# Mutational analysis of a nanobody designed against a PaaI family thioesterase

The target was a PaaI family thioesterase from Rhodospirillales: MSLETPARSFIEAIITGAPLARKLGVTLTAVGSDTIELALPFSPGNVTVGETVHGGTIASLIDIAGAGLSTLAADPARHTRGSTSSLVINYLRPANGVDLAAKGTILRAGRDTVISEIEVAGPDGKLVAKGTVTSRLA

The starting binder was a nanobody (VHH): QVQLQESGGGLVQPGGSLRLSCIASGRTSSLYLMGWFRQVPGKERTFVSGILLSLGDTYYVNSVKGRFTISRDRAKNTVYLQMNSLKPEDTAVYYCAAARGVDDFDYWGQGTQVTVSS

The site comprised the target's N-terminal region (T5 to I14), mostly helical, together with V31, G32, a helix, loop and strand running from T71 to G82, and L137. Numbering is sequential along each chain rather than by an antibody scheme, and residues belong to the binder unless assigned to the target. All structures and effects were computed, not measured. Each variant was compared with its parent, the best design up to that point.

## 1. L31E, Y32L and L55F

In CDR1, L31 grazed target P76 and Y32 contacted target L72; in CDR2, L55 lay against target T71, A74, H79, T80 and R81. Together, the mutations made the predicted interaction much stronger, and this variant became the parent. L32 additionally reached target I11, and F55 exchanged target H79 for L137, although framework R74 lost its hydrogen bond to the target H79 backbone. Better hydrophobic packing may explain the gain, but no mutation could be credited individually.

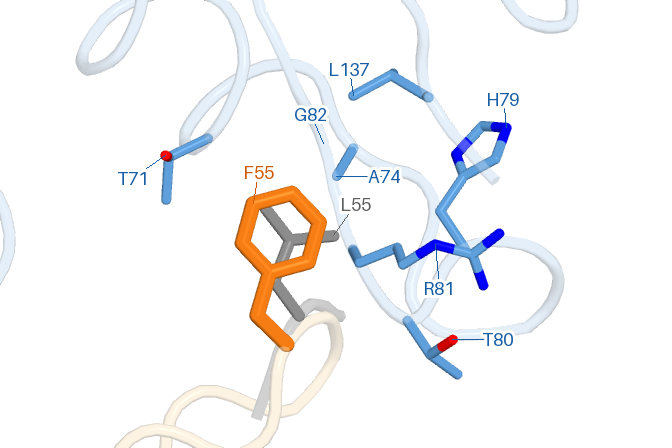
L55F, with the old side chain gray, the new one orange and target residues, including T71, R81 and L137, blue. Throughout, dashed lines are the polar contacts of just the one model drawn; the discussion ignores those that don't recur across predictions.

## 2. F55A, D57V and Y59F

Within CDR2, F55 occupied the patch around target T71 and R81, D57 touched target I14, and Y59 met target F10 and A13. The variant's modelled association was strongly disfavored relative to the parent. No reliable pose emerged; losing the large side chain at 55 was one possible cause.

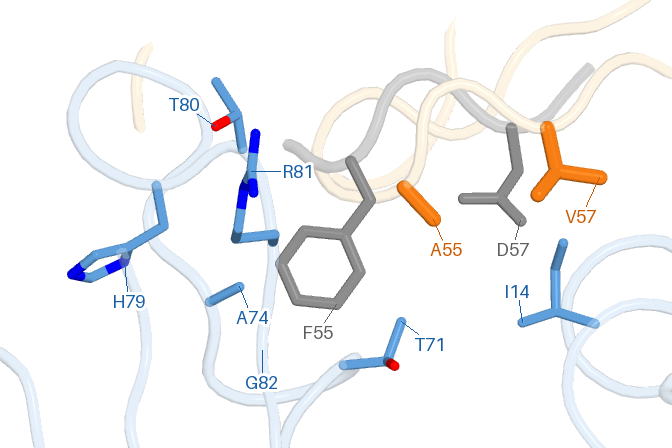
F55A and D57V beside target I14, T71 and R81.

## 3. F55N

The F55 ring rested on target T71, A74, T80, R81 and L137. With asparagine there, the computed interface was far worse than the parent's. The binder could not be placed confidently, perhaps because a small polar amide could not replace the ring's packing.

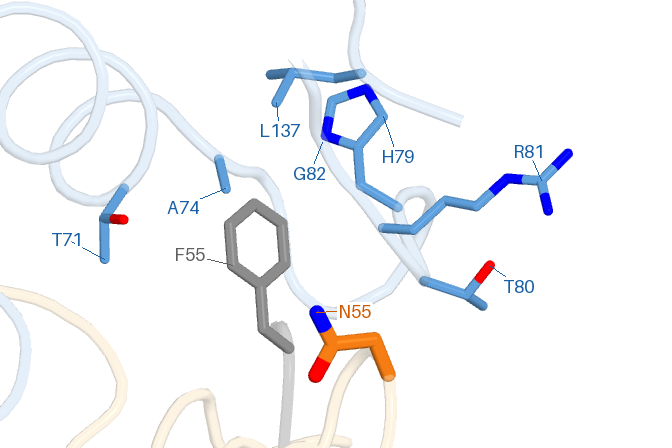
F55N among target T71, A74, T80, R81 and L137.

## 4. E31K, I51V and L52P

E31 and CDR2 residue I51 only brushed target P76 and F10, respectively, whereas L52 pressed against target I14. With these mutations, affinity was expected to fall sharply. The pose was uncertain. Proline may have distorted CDR2, but its effect was inseparable from the charge reversal at 31 and the shortening at 51.

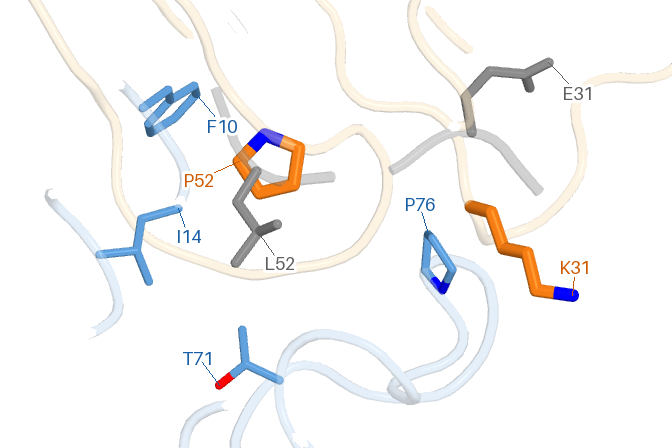
E31K and L52P, superimposed on the parent's pose, with target F10, I14 and P76.

## 5. T58V

T58, in CDR2, made only marginal contact with target F10. The modelled interface after T58V was more stable, and the mutation was retained. V58 remained peripheral, while F55 gained contact with target G82. Exchanging a hydroxyl for a methyl may therefore have acted indirectly, by adjusting how the loop sat.

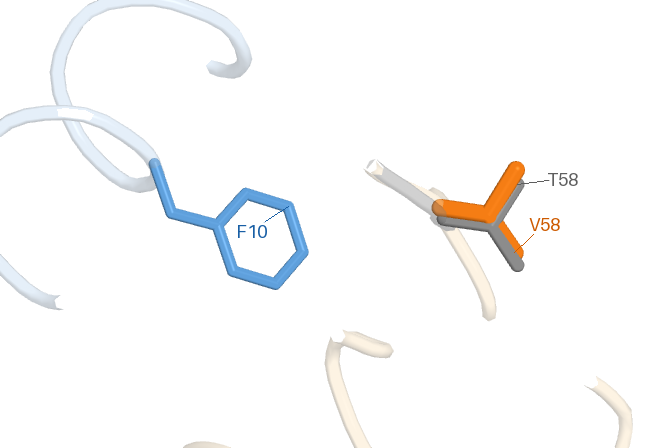
T58V and target F10.

## 6. E31R, L52W and D104E

E31 skimmed target P76, L52 contacted target I14, and D104 in CDR3 lay against target T5. Carrying these mutations, the binder was severely impaired in predicted binding. No dependable contacts could be assigned. Crowding by tryptophan was plausible, though either other mutation could have contributed.

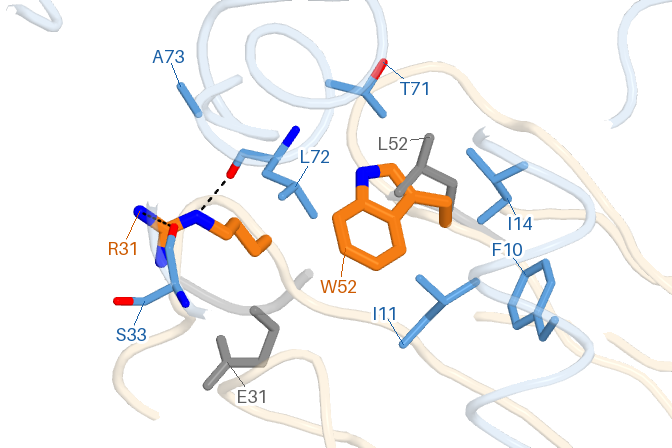
L52W and E31R with target F10, I14, T71 and L72.

## 7. L33V

L33, in CDR1, lay across A7, F10 and I11 of the target helix. Relative to the parent, L33V made the computed interaction much weaker. V33 kept only target F10, and new contacts from L52 to target T71 and from R74 to target T80 did not compensate. Valine was apparently too short to span the helix face.

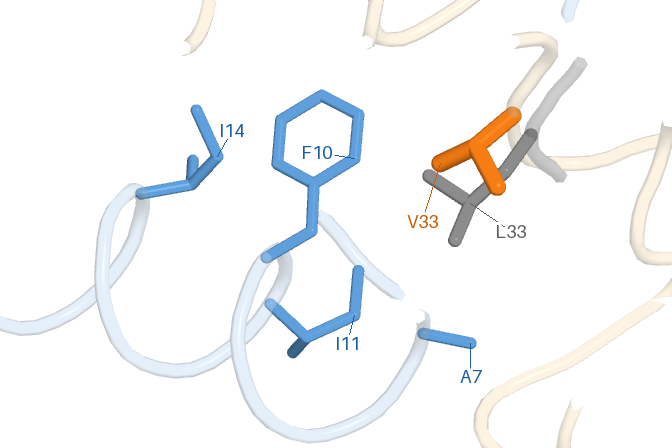
L33V facing target A7, F10, I11 and I14.

## 8. S54N

S54, in CDR2, sat against the target loop at P76. For the binder carrying S54N, predicted association was heavily disfavored. The complex had no well-defined pose, and the larger amide may not have fitted so close to the loop.

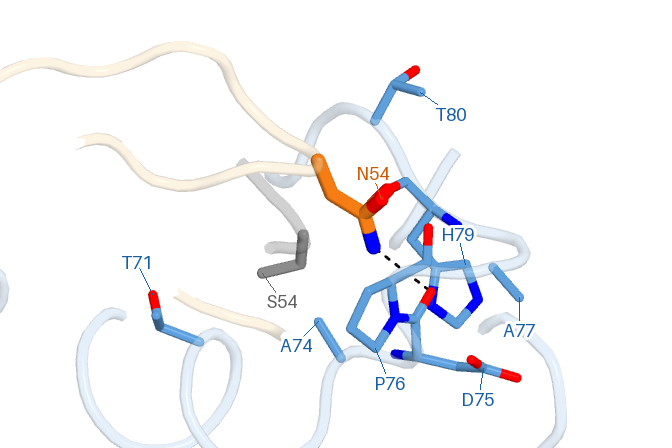
S54N near target A74, D75 and P76.

## 9. F55M

In this parent, F55 contacted target T71, A74, T80, R81 and G82. The interface with methionine was predicted to be worse. M55 retained target T71, T80 and R81 but lost A74 and G82, suggesting that a flexible hydrophobic chain covered the patch less fully than a flat ring.

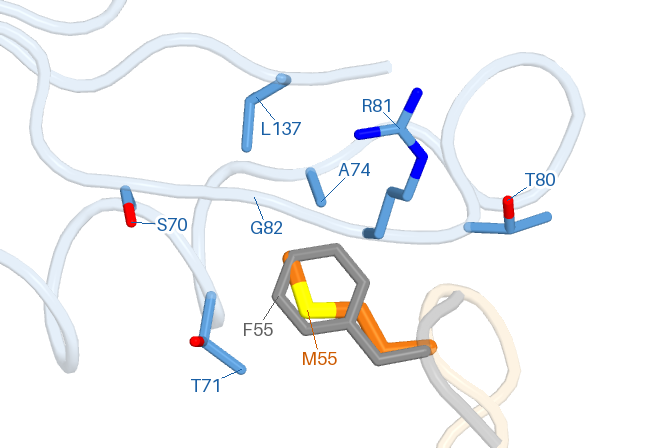
F55M with target T71, A74, T80, R81 and G82.

## 10. D57F

D57 placed an acidic side chain against target I14. With phenylalanine substituted, affinity was expected to increase, and this variant became the parent. F57 contacted the same residue, so the gain probably reflected better-matched chemistry: a nonpolar ring can cover isoleucine without the cost of stripping water from a charge.

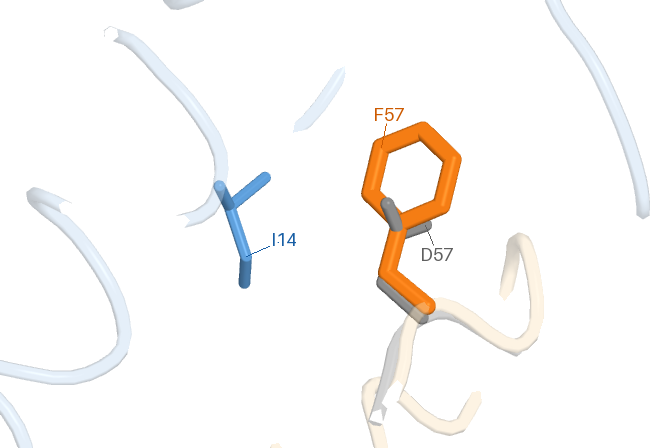
D57F beside target I14.

## 11. Y59F

Y59 leaned on F10 and A13 of the target helix. After removal of its hydroxyl, the modelled interface was much less stable. F59 preserved those contacts, but the backbone hydrogen bond between D103, in CDR3, and target T5 disappeared. Local packing did not explain so large a penalty.

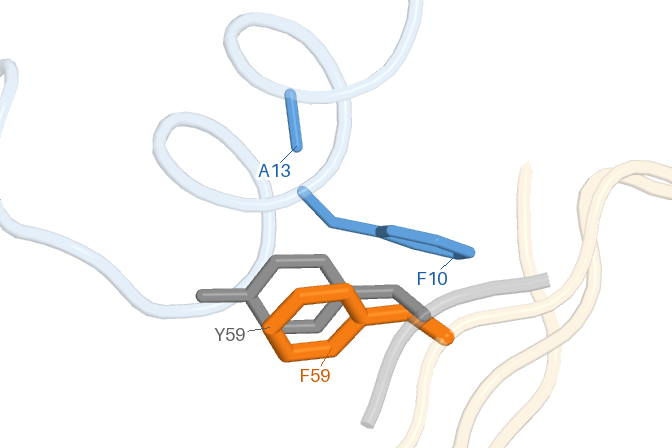
Y59F with target F10 and A13.

## 12. L53A, D103W and D104S

L53, in CDR2, contacted target P76. D103 formed a backbone hydrogen bond with target T5 and a salt bridge with target R8, while D104 also touched target T5. Carrying these mutations, the binder was greatly impaired in computed binding. Its placement was uncertain. Removing the charge that paired with target R8 was a plausible cause, as were tryptophan's bulk and lost packing at 53.

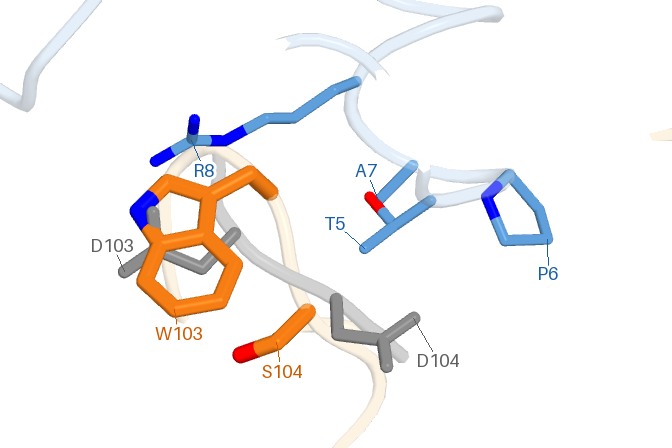
D103W and D104S, superimposed on the parent's pose, with target T5 to R8.

## 13. V102I

V102, in CDR3, nestled among target I11, V31, G32 and L72. Relative to the parent, V102I weakened the predicted interaction. I102 lost target L72 while keeping the other contacts, suggesting that the extra carbon forced a less favorable fit.

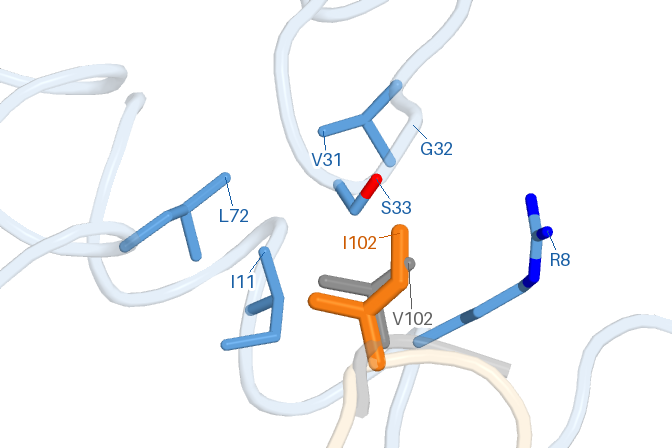
V102I among target I11, V31, G32 and L72.

## 14. Y59H

The parent still presented Y59 to target F10 and A13. With histidine, modelled association was about on par with the parent, and the mutation was not adopted. H59 kept the same contacts. Since histidine was tolerated and phenylalanine was not, a ring with a polar group may matter here, although no polar partner was identified.

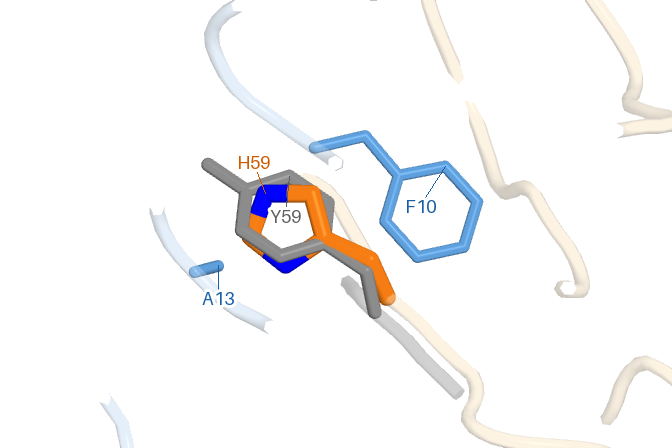
Y59H against target F10 and A13.

## 15. G50F, I51R and S54T

In CDR2, G50 and I51 scarcely reached target F10, and S54 contacted target P76. The computed interface of this variant was far worse than the parent's. No trustworthy pose was obtained. Every mutation added bulk, so crowding was plausible, but none could be singled out.

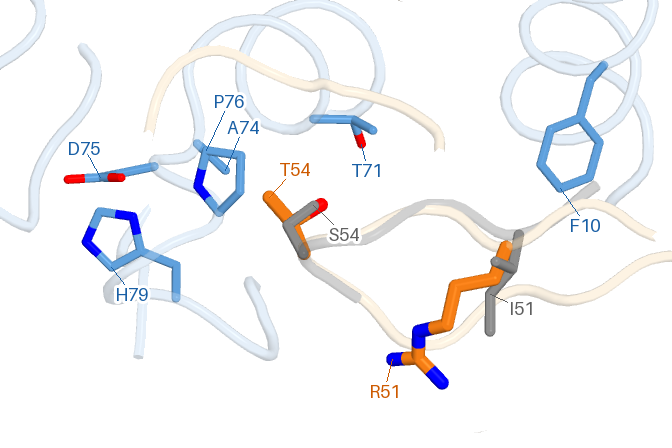
S54T and I51R with target F10, A74 and P76.

## The resulting design and the target's preferences

The best design was variant 10, which carried L31E, Y32L, L55F, D57F and T58V: QVQLQESGGGLVQPGGSLRLSCIASGRTSSELLMGWFRQVPGKERTFVSGILLSFGFVYYVNSVKGRFTISRDRAKNTVYLQMNSLKPEDTAVYYCAAARGVDDFDYWGQGTQVTVSS

It was predicted to bind far better than the starting nanobody, with a confidently modelled interface.

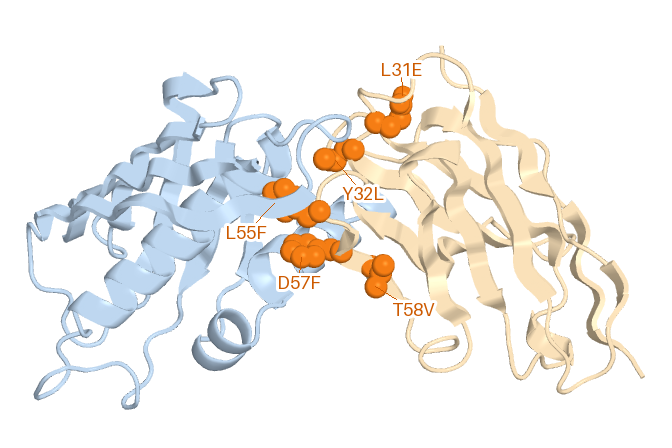
The final complex, with the target pale blue, the binder pale orange and side chains differing from the start as orange spheres.

Along the target helix, the predictions favored hydrophobic side chains of suitable size: leucine at 33 across target A7, F10 and I11, phenylalanine at 57 joining L52 on target I14, and valine at 102 between target I11, V31, G32 and L72. Position 59 suited tyrosine or histidine. On the target's loop and strand, they favored a small serine at 54 and phenylalanine at 55, with valine at 58 apparently helping indirectly.

Framework F37 and F47 and CDR3 F105 covered target P6, D103 engaged target T5 and R8, and R74 hydrogen-bonded to the target P76 backbone, although none was tested alone. The predictions argued against shortening 33, enlarging 54 or 102, replacing the ring at 55, or placing phenylalanine at 59. Combinations that altered L52, enlarged 50 and 51, or removed the acidic pair at 103 and 104 were also disfavored, without revealing which mutation was responsible.